The target was a DUF2384 domain-containing protein from Marinobacter. Its binding site combined helical surfaces with neighbouring loops, and the binder was a nanobody, a single antibody domain with three binding loops (CDR1 to CDR3) on a supporting framework.

Target sequence: MATPEESLSVLREKASHEALEMFNGNQDDADRWWNNPVLGLGHKTPVECMETREGIDRVRTLIARLEHGILI

Starting nanobody: EVQLVESGGGLVQPGGSLRLSCAASGFTEDPELMSWVRQAPGKGLEWIGRIIGPDITNYNPSLKSLVTISRDNSKNTLYLQMNSLRAEDTATYYCATLEIDENGEYVRTYWGQGTTVTVSS

Co-folded model of the target and the binder:
Amino acid sequence: MATPEESLSVLREKASHEALEMFNGNQDDADRWWNNPVLGLGHKTPVECMETREGIDRVRTLIARLEHGILI
Amino acid sequence: EVQLVESGGGLVQPGGSLRLSCAASGFTEDPELMSWVRQAPGKGLEWIGRIIGPDITNYNPSLKSLVTISRDNSKNTLYLQMNSLRAEDTATYYCATLEIDENGEYVRTYWGQGTTVTVSS
Repeated sequence: MATPEESLSVLREKASHEALEMFNGNQDDADRWWNNPVLGLGHKTPVECMETREGIDRVRTLIARLEHGILI
Repeated sequence: EVQLVESGGGLVQPGGSLRLSCAASGFTEDPELMSWVRQAPGKGLEWIGRIIGPDITNYNPSLKSLVTISRDNSKNTLYLQMNSLRAEDTATYYCATLEIDENGEYVRTYWGQGTTVTVSS
């Protein structure tokens, strides 16, 4: 039995929450991040990566690395 | 080769202001994330704040009213402006950056050597 996959809307919600946590709950800062090109996404904006499961996974992975890479 | 070099530390009177600089060199592309961290004598590391991308800043809530992080788009330099300094702000101040490649893969973490700020009469 294949493992059920989460829908795109659920994955986007998770990514949105994780990005908000990265900015300590500041939605305005998170929104600006969502809309600026980033090197770790091949100079795409985080929002434009949200069209596919693969893009969402890249965004969530980048957030985890930014959150934990300096003080872990 | 990538280097981070902090400067601007020194002795300052209580109530004073100070601007620290972090000169970043050797990057192929601008770092996605740059951070300021401090360590008071005998204490652990305290995160001050970070800049993500060109100008999006995020601060430790307990320090938000006292500090401002900015970067110079033309010089690859990160700044920490500190105001209304108190004795408890005495610490070594470090800048740090996380290097992530175009595929989002971790490469390494860079730290500067630190610059010491002493707030005393």

The site included the target's helical Met22, Phe23 and Leu66, a loop around Leu39, and Ile70 and Leu71 near the chain's end, with charged residues such as Arg32, Arg65 and Glu67 alongside. Numbering is sequential along each chain and follows no antibody scheme. All structures and binding effects here were computed, not measured. Each mutant was compared with the parent, meaning the best design at that point.

The first swap, E105D, shortened a CDR3 glutamate that formed a salt bridge with the target's Arg65. The mutant was predicted to perform on par with the parent and was not kept. Aspartate preserved the bridge, suggesting that either acid could reach.

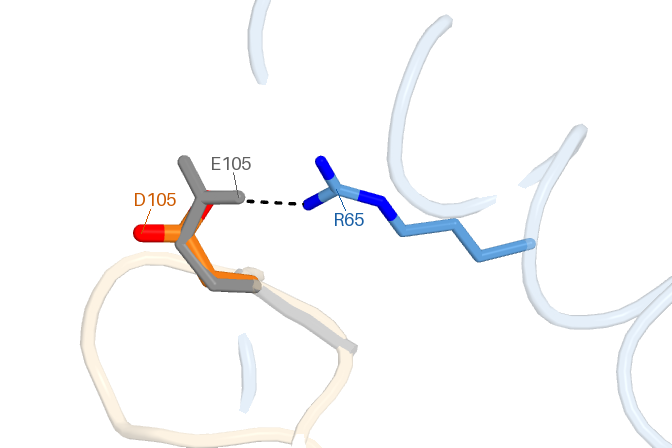
E105D is shown with the old side chain in gray, the new one in orange and the target's Arg65 in blue. Dashes in these pictures mark polar contacts in a single prediction; the description keeps to bonds found in a majority of the models.

Y106E replaced the neighbouring tyrosine, which only grazed the same arginine. In the model, this mutant bound about as strongly, and the parent stayed. Glutamate settled against Arg65, but contacts with the target's Val38 and Leu71 were lost elsewhere, perhaps offsetting any gain.

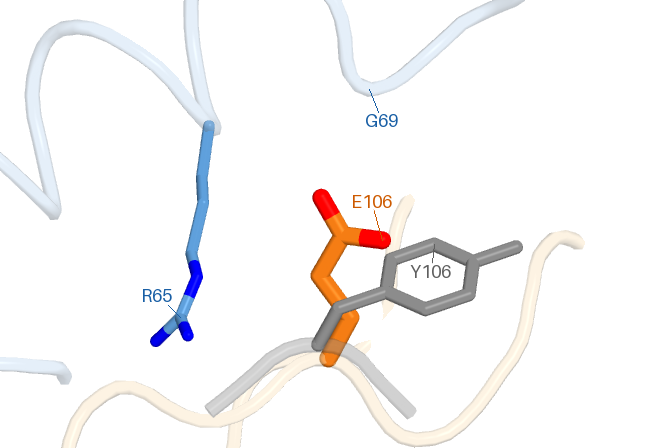
Y106E beside the target's Arg65 and Gly69.

A96F put a ring at the base of CDR3, where alanine rested against the target's Ile70. With this swap, the binder was expected to hold the target less firmly. No reliable bound structure emerged, so crowding by the larger side chain was only a plausible explanation.

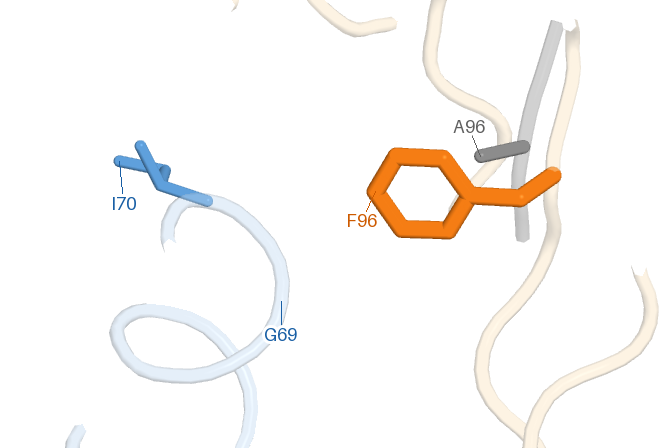
A96F with the target's Gly69 and Ile70.

T57K changed a CDR2 threonine that brushed the target's Asp29. Predicted affinity turned out essentially unchanged, and the swap was set aside. Lysine also only skimmed Asp29, a reminder that nearby opposite charges need not form a salt bridge.

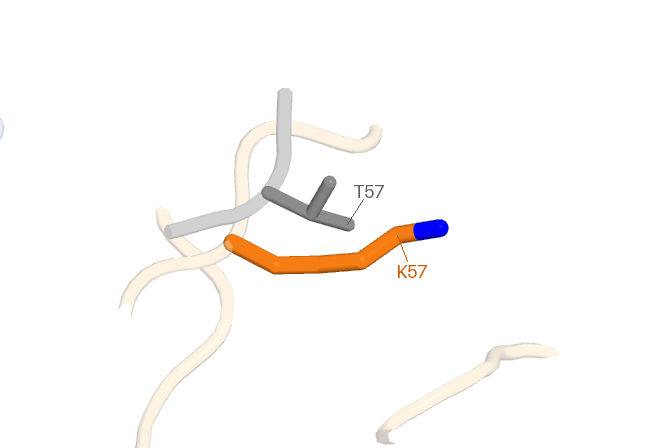
T57K, with no target residue near enough to draw.

The binder was next altered by N103R, at a CDR3 asparagine in glancing contact with the target's Gly40 and Arg58. Its modelled grip stayed much as it was, so the parent remained. Arginine made the same faint contacts, suggesting that this side chain contributed little.

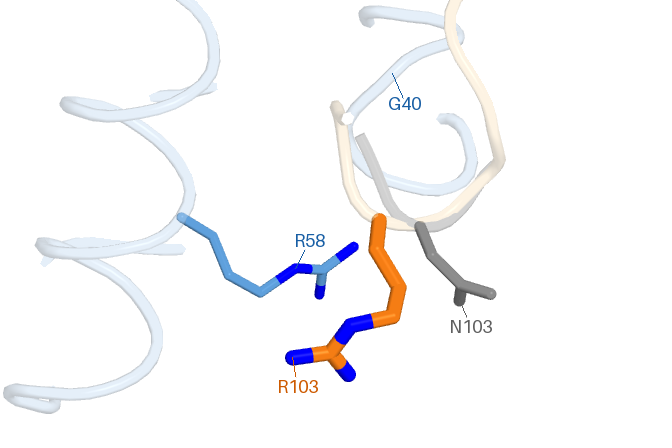
N103R near the target's Gly40 and Arg58.

D30I exchanged a CDR1 aspartate, which just reached the target's Leu39, for a hydrophobic residue. The binder bearing it outperformed the parent in the prediction and became the new parent. Ile30 made no lasting target contact, and the binder's Asn58 lost its packing on the target's Phe23, so the contacts did not explain the gain.

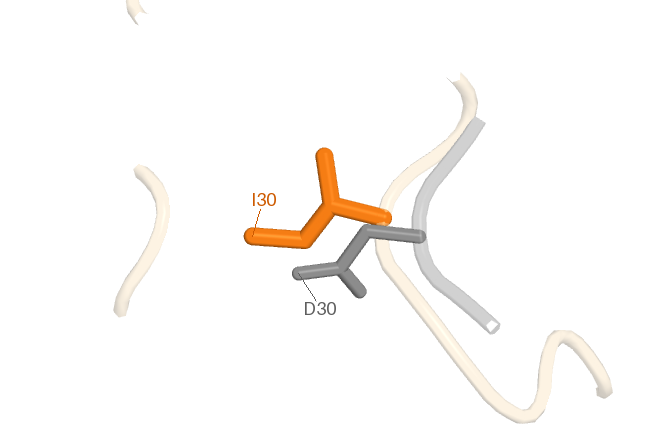
D30I, with no target residue within drawing range.

G104A added a methyl group to a CDR3 glycine whose backbone hydrogen-bonded to the target's Gly40 and Arg65. The mutant's computed performance was about level with the parent's, and glycine was retained. The Gly40 bond disappeared, as did the salt bridge from the binder's Glu105, while framework residues Val37 and Trp47 gained contact with the target's Ile72. These and other shifts may have cancelled out.

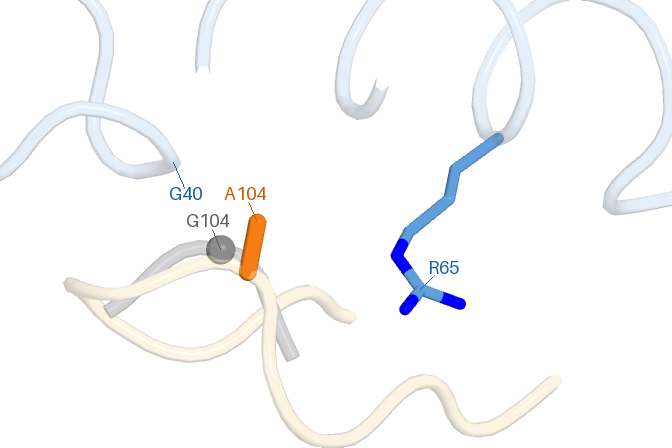
G104A with the target's Gly40 and Arg65.

S35F enlarged a CDR1 serine lying against the target's Ile70. This mutant was predicted to bind far less strongly. It could not be placed on the target with confidence, but together with A96F it suggested little spare room around Ile70.

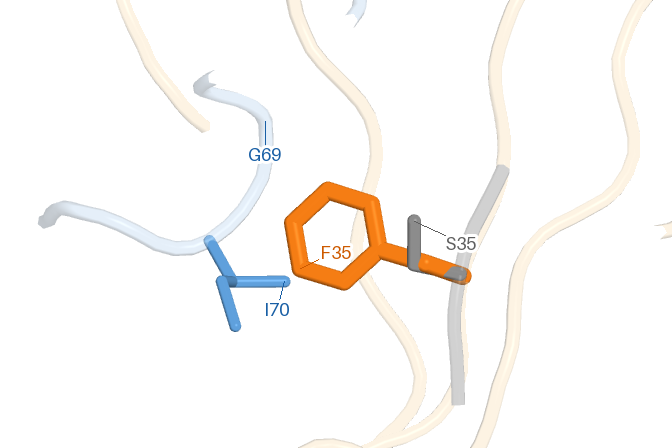
S35F beside the target's Gly69 and Ile70.

G53N gave a side chain to a CDR2 glycine that had no consistent target contact. With it, the modelled binder held the target far more firmly, and this mutant became the parent. Asn53 only brushed the target's Trp33 and Asn36, while a salt bridge to its Arg32 and packing on its Leu62 were lost. Replacing flexible glycine may have steadied the loop, but the contacts alone did not account for so large a gain.

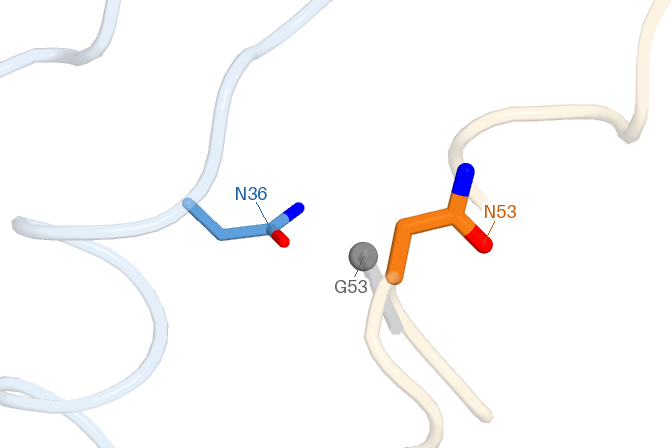
G53N near the target's Asn36.

E102H replaced a CDR3 glutamate that leaned on the target's Leu39 and bonded backbone to backbone with its Gly42. Computed affinity turned out far lower. Histidine kept the backbone bond but lost the Leu39 contact, perhaps because a rigid ring could not lie where the flexible glutamate had.

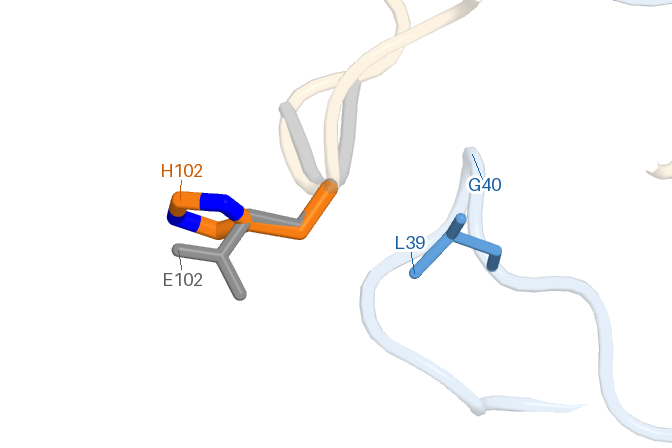
E102H with the target's Leu39 and Gly40.

N58V altered CDR2 at an asparagine that, in this parent, hydrogen-bonded to the backbone of the target's Met22. The predicted grip tightened, and the swap was carried forward. Valine packed against the target's Phe23, while the binder's Arg50 lost its own Met22 bond and traded its salt bridge with the target's Glu67 for packing. Covering the aromatic ring was probably worth more than those polar links.

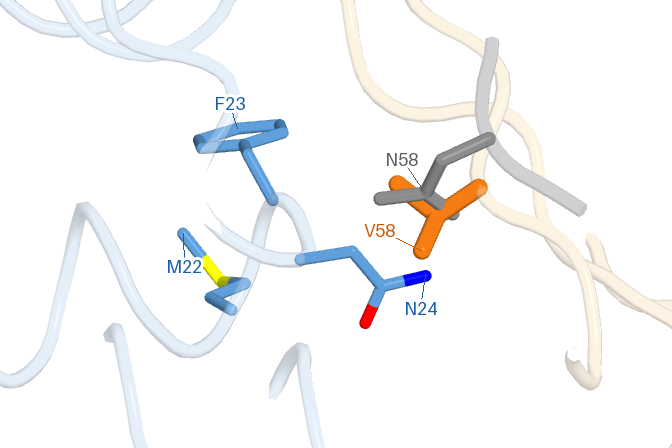
N58V beside the target's Met22, Phe23 and Asn24.

V58Y then exchanged that valine, seated on Phe23, for tyrosine. The binder bearing it was computed to underperform the parent by a wide margin. Tyrosine lay against the target's Asn24 instead, and the binder's Leu45 lost touch with the target's Leu71. Of the residues tried here, compact, nonpolar valine apparently fitted Phe23 best.

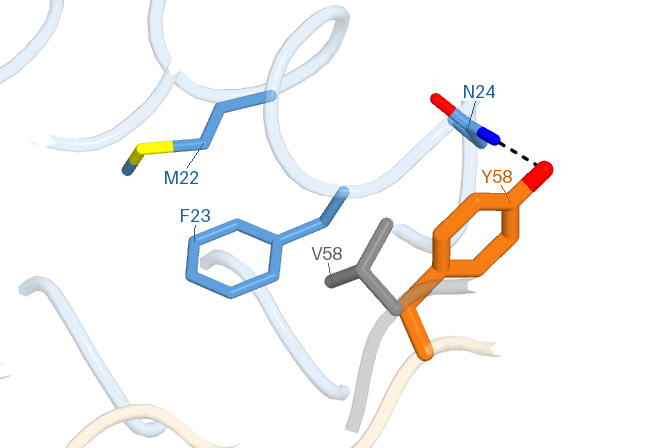
V58Y beside the target's Met22, Phe23 and Asn24.

Y106W returned to the CDR3 tyrosine that grazed the target's Arg65. Against the target, the mutant was predicted to perform worse than the parent. Tryptophan packed on Arg65, as glutamate had without benefit. Its bulk may have carried a cost, though the contacts did not reveal one.

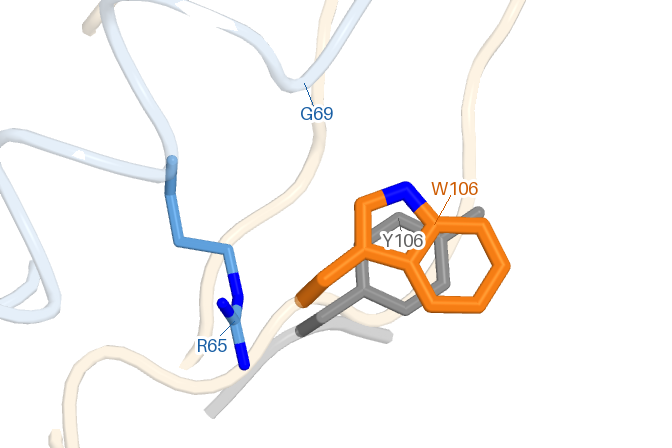
Y106W with the target's Arg65 and Gly69.

Y59W enlarged a CDR2 tyrosine whose backbone hydrogen-bonded to the target's Asn24. By the calculation, this mutant bound less strongly. That bond survived, but the one from the binder's Pro54 backbone to the target's Arg32 did not, hinting that the larger ring disturbed the loop.

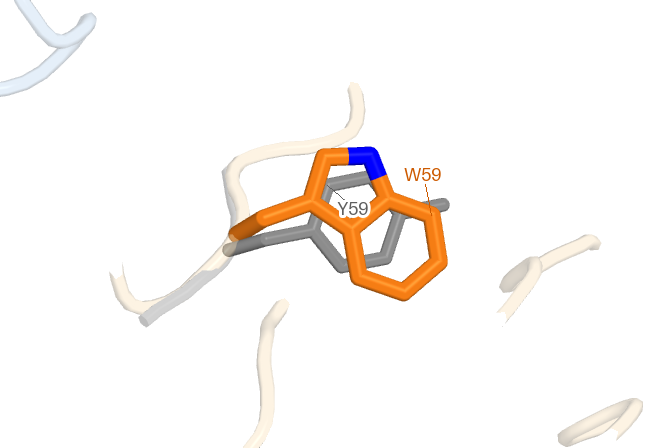
Y59W, with no target residue close enough to show.

P54Y replaced that proline, which also rested on the target's Asn36. With this swap, the binder was expected to hold the target less firmly. Tyrosine kept the Asn36 contact, and the binder's Asn53 gained a bond to the target's Pro37 backbone, but the Arg32 bond was lost, along with some packing on the target's Val38 and Leu66. Proline's rigidity may have helped position CDR2.

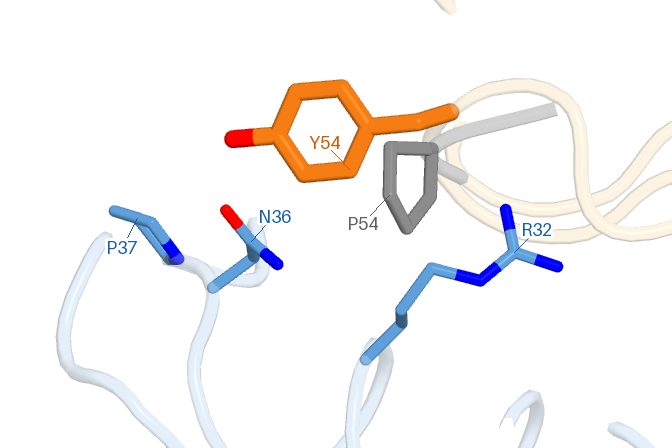
P54Y among the target's Arg32, Asn36 and Pro37.

R50P removed a CDR2 arginine that lay against the target's Glu67 and hydrogen-bonded to the backbone of that residue and Leu66. Predicted affinity came out far lower. No dependable complex was obtained, but proline cannot donate such bonds and may also have distorted the binder's strand.

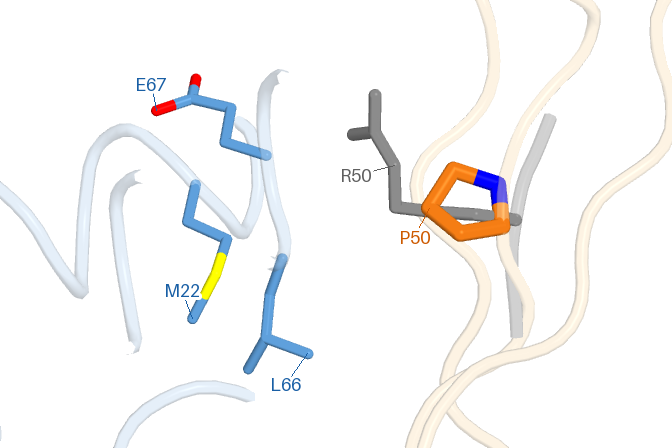
R50P laid onto the parent's pose, with the target's Met22, Leu66 and Glu67.

The best design overall carried D30I, G53N and N58V. It was predicted to bind far better than the start, with a confidently modelled interface.

Final nanobody: EVQLVESGGGLVQPGGSLRLSCAASGFTEIPELMSWVRQAPGKGLEWIGRIINPDITVYNPSLKSLVTISRDNSKNTLYLQMNSLRAEDTATYYCATLEIDENGEYVRTYWGQGTTVTVSS

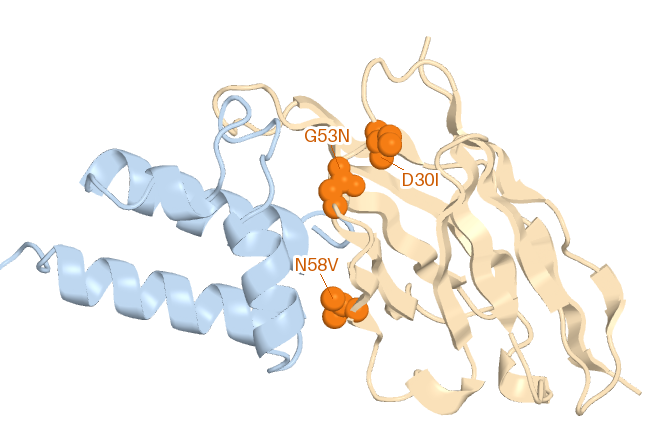
The final complex, with the target in pale blue, the binder in pale orange and side chains that differ from the start as orange spheres.

The predictions favored a binder that covered the target's hydrophobic patches without crowding them. The binder's small Ser35 and Ala96, with Leu98 and Trp111, accommodated the target's Ile70, while framework Val37, Leu45 and Trp47 met the target's Leu71. In CDR2, the branched, nonpolar Ile52, Ile56 and Val58 gathered around the target's Phe23.

Around those patches, the predictions favored keeping the binder's Arg50 to donate hydrogen bonds to the target's backbone, its Glu102 to lie along the target's Leu39, and its Pro54, probably for loop shape. They also preferred asparagine to glycine at binder position 53 and isoleucine to aspartate at 30, for reasons the contacts left open. The charge changes tried at 57, 103 and 106 brought no predicted gain. The swaps to avoid were proline at 50, histidine at 102, and new or larger aromatic rings at 35, 54, 58, 59, 96 and 106.